Interviewer: The target is holo-[acyl-carrier-protein] synthase from Chloroflexota: MLSTGVDLIQIARIEKAITRFGQRFLDRIYTPEEVRYSRRRASELAVRFAAKEAVSKALGVGMRVLSPHGIDWLDVEVLNEPGGKPFVILHNHAKHLAEKLGLEEWSISLSHDGGIAIAFVVASQSYPVPEGN

The starting design is a 65-residue minibinder: SMTAEELKAYFQEKLDAGKITQEQFDELVAVVEKELAEHGGILSDDIVEEIEELEMIIELMNKSN

Backbone model:
Amino acid sequence: MLSTGVDLIQIARIEKAITRFGQRFLDRIYTPEEVRYSRRRASELAVRFAAKEAVSKALGVGMRVLSPHGIDWLDVEVLNEPGGKPFVILHNHAKHLAEKLGLEEWSISLSHDGGIAIAFVVASQSYPVPEGN
Amino acid sequence: SMTAEELKAYFQEKLDAGKITQEQFDELVAVVEKELAEHGGILSDDIVEEIEELEMIIELMNKSN
Repeated sequence: MLSTGVDLIQIARIEKAITRFGQRFLDRIYTPEEVRYSRRRASELAVRFAAKEAVSKALGVGMRVLSPHGIDWLDVEVLNEPGGKPFVILHNHAKHLAEKLGLEEWSISLSHDGGIAIAFVVASQSYPVPEGN
Repeated sequence: SMTAEELKAYFQEKLDAGKITQEQFDELVAVVEKELAEHGGILSDDIVEEIEELEMIIELMNKSN
């Protein structure tokens, strides 16, 4: 089974939230490592905001504000390989939900242009690949 | 600072305008009621600011497309 999620956000809306609420907003939405990698740049934070929403859509739930429904913003962590390729790490409830659904492999793509950030995720069940001769 | 009733009226206005869903409204009201219970019926300016931040996050989620 494949599951997908996509989300777009205007970078300026993320910039406005950062300007209005500062560190409080960053601490609620992003892990320390995500903030460090992004260097607080609105474009990098916006793609990660969109990525967390995209993951929630792929899991068939929403993002949690304060209720036990949905996944937490901090349960989805988007980091980069040394070459810049993004990848997703799921924690806590999001990880357990993904395991329950059998969505064990995650791929993510991030882009921004023209003031818009986009994130697209694909989650799939992991099946043993037959060993070839 | 806003009273709990002023905050709930504000959330109701947002719900009526279609800016938040009923579930989001209920969650925001629950935040207000929890803070009142934990702090002896007093809403600080800091809690009001946190609630405003939560509303902005909800708007980011609803208008991210």

Designer: Every structure and outcome here comes from computational prediction, with nothing measured in a lab.

Interviewer: What does M61K, in the binder's third helix, do?

Designer: Predicted binding is reduced, so the starting design remains the incumbent. Met61 nestles against the target's Glu53, Met63 and Trp73, whereas the lysine mutant cannot be placed reliably. Burying a positive charge in this largely nonpolar spot probably costs too much, even with a glutamate nearby.

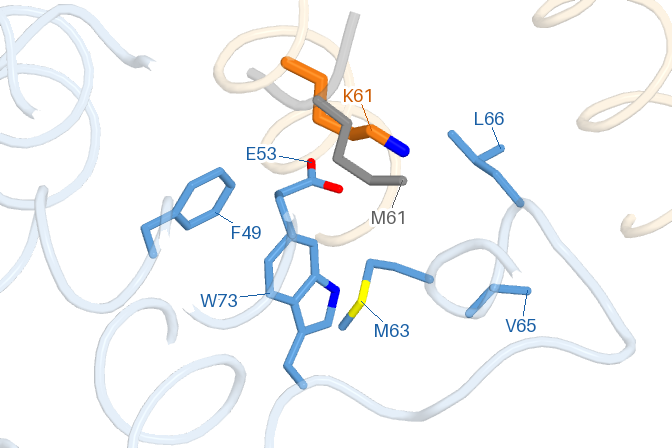
M61K near target Glu53, Met63 and Trp73, with the old side chain gray, the new one orange and target residues blue. These views use one predicted model apiece and draw its polar contacts as dashes; a bond that most other predictions lack is treated as absent in the text.

Interviewer: And E53L, in the same helix?

Designer: Predicted affinity rises, and this mutant becomes the incumbent. The binder's Glu53 lies against target Phe21, Arg24 and Arg28, forming a salt bridge to Arg28 and a hydrogen bond to the Phe25 backbone. Leucine gives up those polar links and rests on Phe21, Arg24 and Phe25. A hydrophobic side chain seems better suited to the aromatic rings.

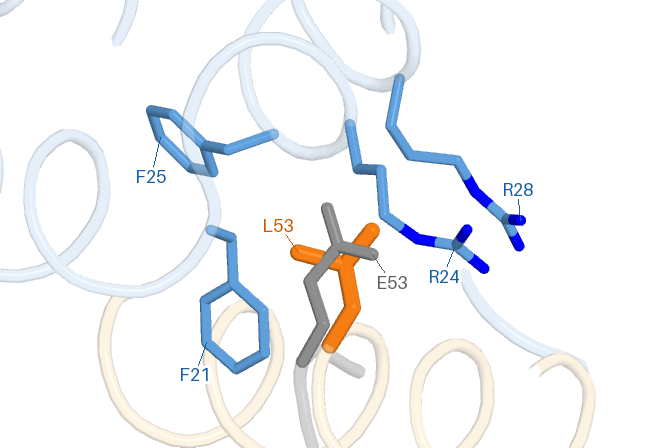
E53L beside target Phe21, Arg24, Phe25 and Arg28.

Interviewer: What about I58W, further along that helix?

Designer: Predicted binding is unchanged, and isoleucine stays. Ile58 touches target Val65, while tryptophan finds no consistent partner. Elsewhere, binder Glu23 and Glu27 gain links to target Arg64 and Val65, but binder Ile57 and Met61 lose touch with target Phe25 and Met63. These shifts may cancel out.

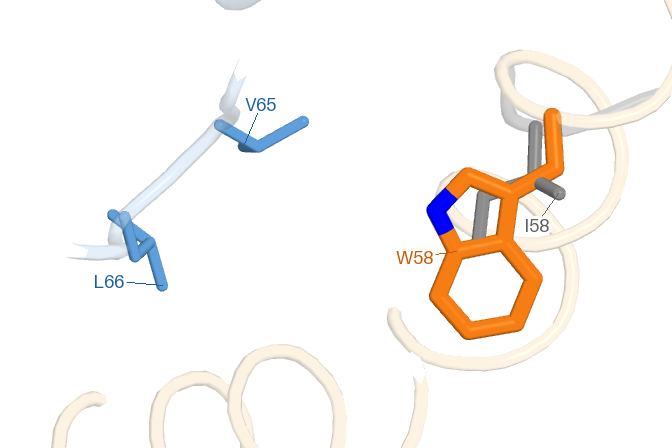
I58W beside target Val65 and Leu66.

Interviewer: How does L28F in the second helix fare with L60V in the third?

Designer: Predicted affinity falls, so neither is kept. Either side chain at position 28 meets target Leu66. Binder Leu60 sits among the target's Ile9, Arg13, Phe25 and Phe49; valine picks up Ile14 but loses Ile9, Phe25 and a backbone hydrogen bond to Arg13. It may be too short for this pocket, though the two mutations cannot be judged separately.

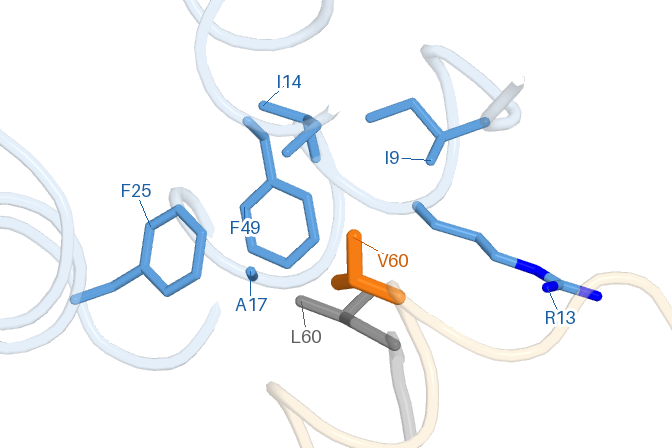
L60V among target Ile9, Arg13, Ile14, Phe25 and Phe49.

Interviewer: What happens with K63G, in the loop after the third helix?

Designer: Predicted binding holds level, and the incumbent stands. Lys63 leans on target Arg13 and hydrogen-bonds to it through the binder's backbone. Glycine preserves that bond, suggesting the side chain adds little.

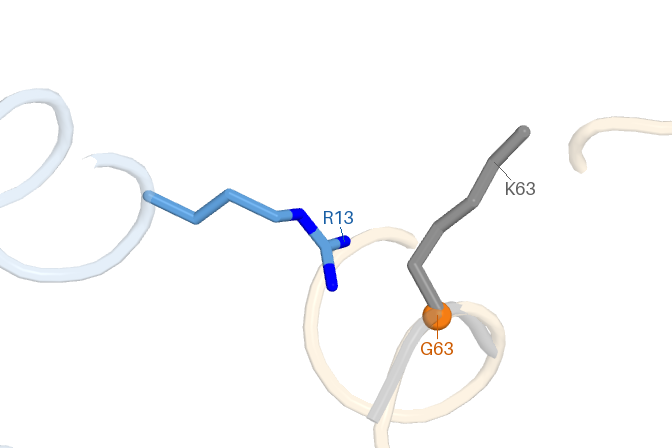
K63G beside target Arg13.

Interviewer: And V31K, in the second helix?

Designer: Predicted binding is greatly improved, so V31K joins E53L in the incumbent. Valine and lysine both touch target Leu66, lysine presumably through its hydrocarbon stem. Elsewhere, binder Tyr10 gains a hydrogen bond to target Arg20 and binder Glu49 meets target Arg24, while binder Glu50 loses its salt bridge to target Arg28. These contacts don't readily explain so large a gain.

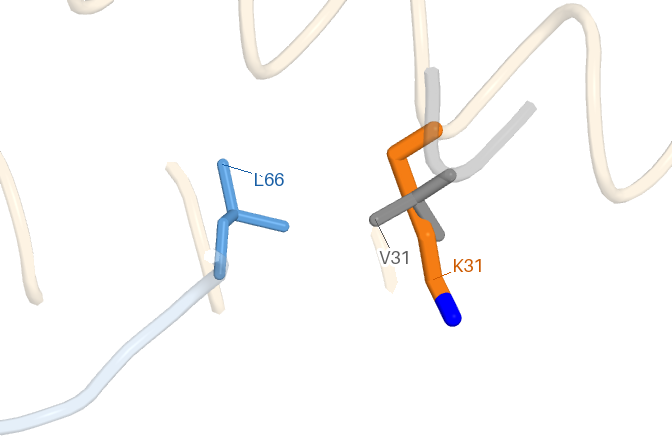
V31K beside target Leu66.

Interviewer: Back in the third helix, what about E52D with L53A?

Designer: Predicted affinity falls sharply, and both are dropped. In the incumbent, Glu52 pairs with target Arg20 and touches Phe21, while binder Leu53 covers target Phe21, Arg24, Phe25 and Arg28. The mutant has no dependable docked arrangement. Stripping leucine from the aromatic patch is a plausible cause, but the shorter acid could contribute.

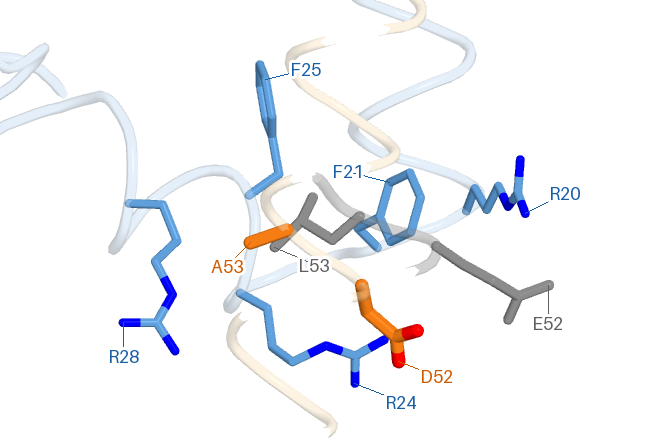
E52D and L53A near target Arg20, Phe21, Arg24, Phe25 and Arg28.

Interviewer: How about E49T with M61H, toward opposite ends of that helix?

Designer: There is no real change in predicted binding, and neither carries forward. Thr49 keeps glutamate's contact with target Arg24 and adds Phe21. His61 retains methionine's contacts with target Met63 and Trp73, loses Val65, and hydrogen-bonds to the target's Glu53. Unlike lysine, histidine can readily stay neutral, which may make it tolerable here, although Thr49 could be compensating.

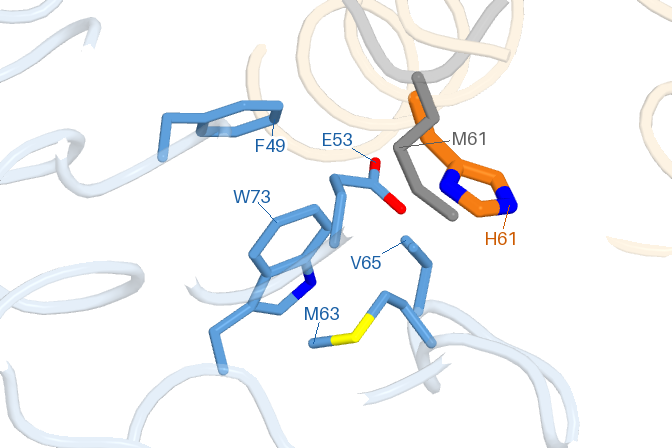
M61H among target Glu53, Met63, Val65 and Trp73.

Interviewer: What do D46Y and L54R, also in the third helix, do together?

Designer: They greatly reduce predicted binding, so the incumbent stays. Tyr46 still touches target Arg24 but lacks aspartate's salt bridge. Arg54 keeps leucine's contact with target Val65 and hydrogen-bonds to its backbone, yet brings positive charge close to target Arg28. Binder Leu28 and Lys31 also part from target Leu66. Both mutations appear to worsen the charge match, and either could be responsible.

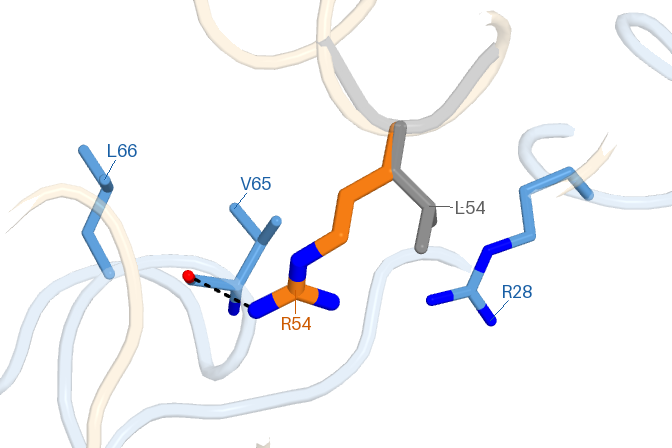
L54R near target Arg28, Val65 and Leu66.

Interviewer: How does the loop mutation K63G behave with Lys31 present?

Designer: Predicted binding is again unchanged, and lysine remains. In this incumbent Lys63 has no persistent target partner, and glycine only grazes target Arg13, consistent with a peripheral position.

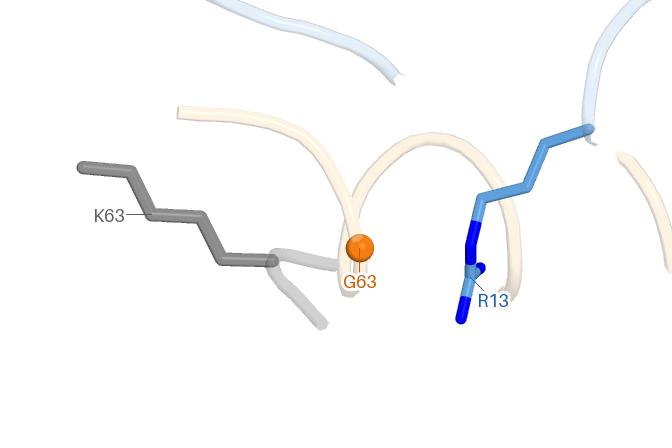
K63G near target Arg13.

Interviewer: And M56V, midway along the third helix?

Designer: Predicted affinity stays about the same, so Met56 is retained. Methionine spans target Ala17 and Phe21, while the shorter valine reaches only Phe21. The Ala17 contact looks dispensable.

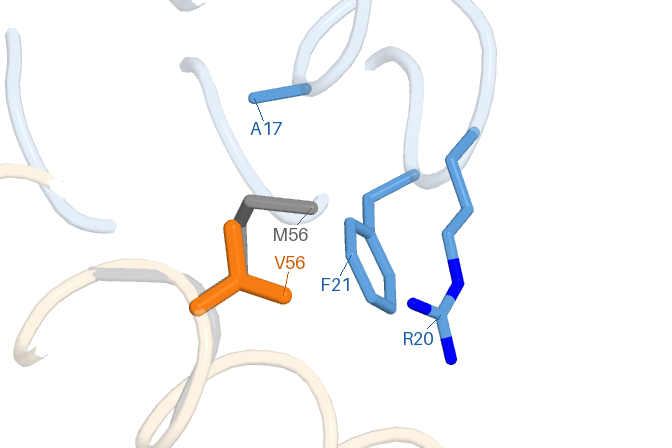
M56V beside target Ala17, Arg20 and Phe21.

Interviewer: What about E50D, earlier in that helix?

Designer: It leaves predicted binding unchanged and isn't adopted. Both acids form a salt bridge with target Arg24, whose flexible side chain can probably accommodate either length.

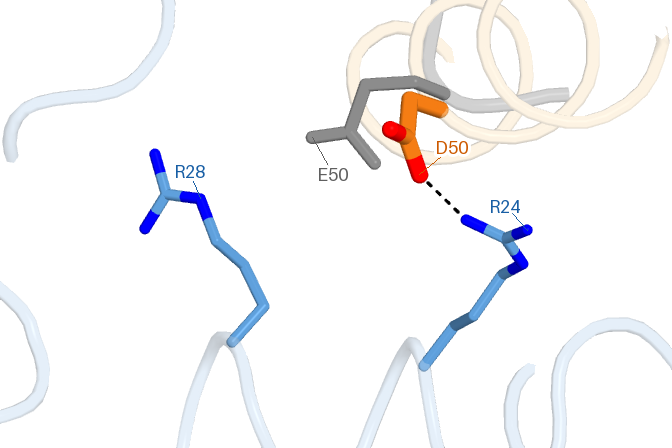
E50D near target Arg24 and Arg28.

Interviewer: Returning to position 58, what does I58V do?

Designer: Predicted affinity holds steady, and the incumbent keeps isoleucine. Both branched side chains touch target Val65 and Leu66. Binder Glu50 gains a salt bridge to target Arg28, and binder Leu54 meets target Leu66 as binder Lys31 leaves it. With tryptophan also tolerated, size seems to matter little here.

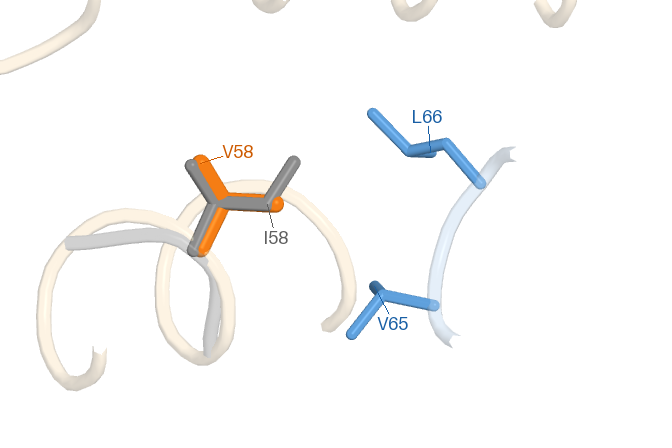
I58V beside target Val65 and Leu66.

Interviewer: How about E52L with L54A, both in the third helix?

Designer: Predicted binding is improved, and both enter the incumbent. Leu52 keeps the contact with target Phe21 but gives up glutamate's salt bridge to Arg20, which binder Glu49 takes over. Position 54 shifts from target Val65 to Leu66, and some other contacts lapse, including binder Tyr10's hydrogen bond to target Arg20. Leucine may suit the aromatic ring better, but neither mutation can be credited alone.

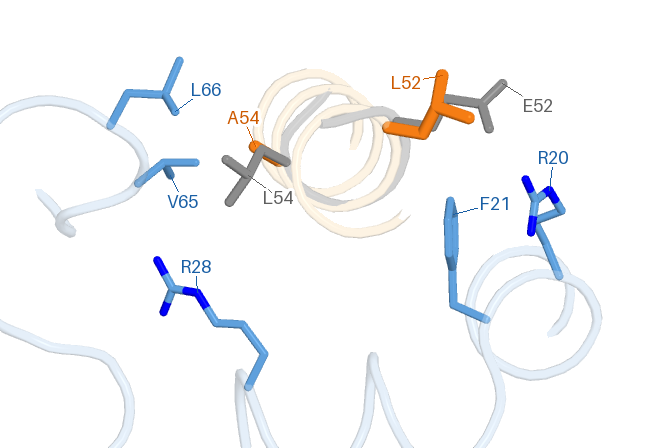
E52L and L54A near target Arg20, Phe21, Val65 and Leu66.

Interviewer: What does E50D do in this incumbent?

Designer: Once more, predicted binding is unchanged, so Glu50 stays. Glutamate both lies against target Arg24 and pairs with its charge. Aspartate keeps just the salt bridge, which apparently suffices.

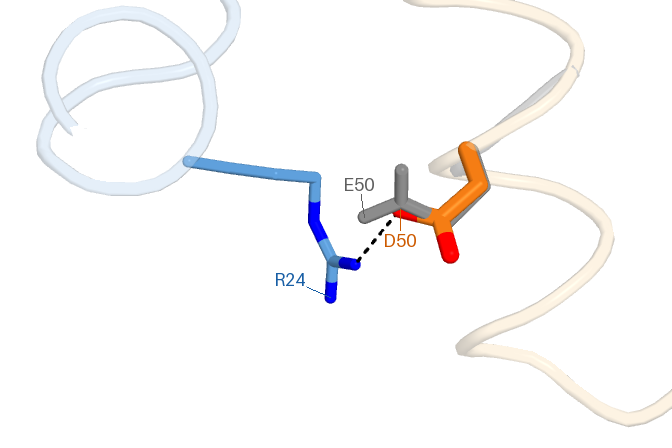
E50D beside target Arg24.

Interviewer: And E27Q in the second helix with M56A in the third?

Designer: The pair makes no appreciable difference to predicted affinity and is set aside. Gln27 touches target Leu66 as glutamate does, so charge seems unimportant there. Ala56 keeps target Phe21 and loses Ala17, much as valine does. Binder Ile58 regains target Leu66, and binder Leu60's backbone hydrogen-bonds to target Arg13, perhaps offsetting any loss.

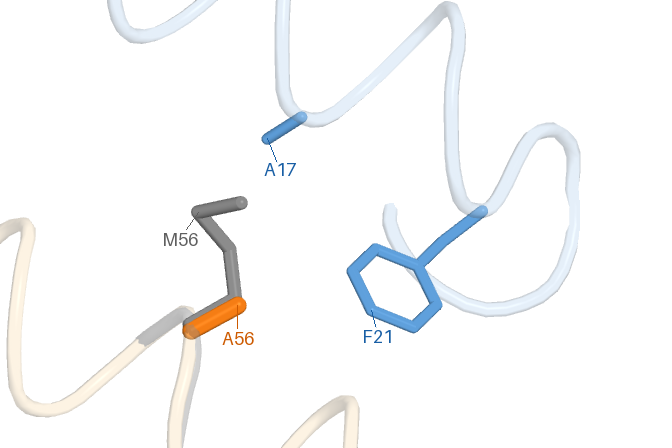
M56A beside target Ala17 and Phe21.

Interviewer: Which design comes out best overall?

Designer: The one carrying V31K, E52L, E53L and L54A, with a confidently modelled interface and predicted binding greatly improved over the start: SMTAEELKAYFQEKLDAGKITQEQFDELVAKVEKELAEHGGILSDDIVEEILLAEMIIELMNKSN

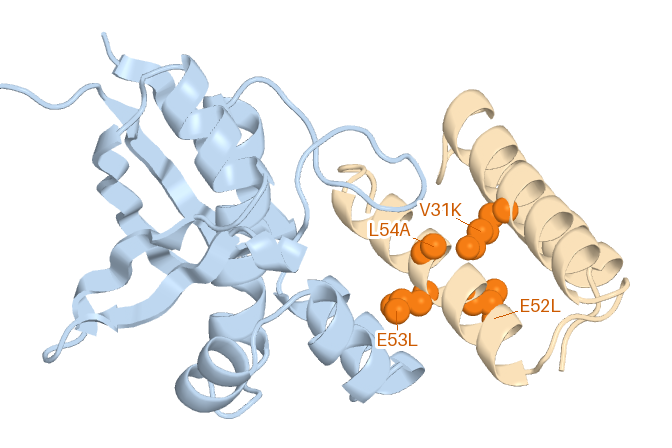
The whole final complex, with the target pale blue, the binder pale orange and side chains that differ from the start as orange spheres.

Interviewer: What does this target want from a binder?

Designer: The predictions favor a hydrophobic face on the third helix, flanked by acids. Binder Leu53 has the most direct support, covering target Phe21 and Phe25, with binder Leu52 alongside. Binder Ile57 meets target Ile29, Val65 and Trp73; binder Leu60 fills the pocket by target Ile9 and Phe49; and binder Met61 lies against target Met63 and Trp73, where histidine may also serve.

The binder's Asp46, Glu49 and Glu50 supply negative charge for target Arg20 and Arg24. On the second helix, positions 27, 28 and 31 gather around target Leu66, and lysine is strongly favored over valine at 31, for unclear reasons. Binder positions 56, 58 and 63 tolerate smaller side chains, and position 50 accepts either acid.

The predictions argue against lysine at binder position 61. With less certainty, because these mutations come in pairs, they also discourage shrinking Leu53 or Leu60, removing the acid at 46, or placing a positive charge at 54 beside the target's Arg28.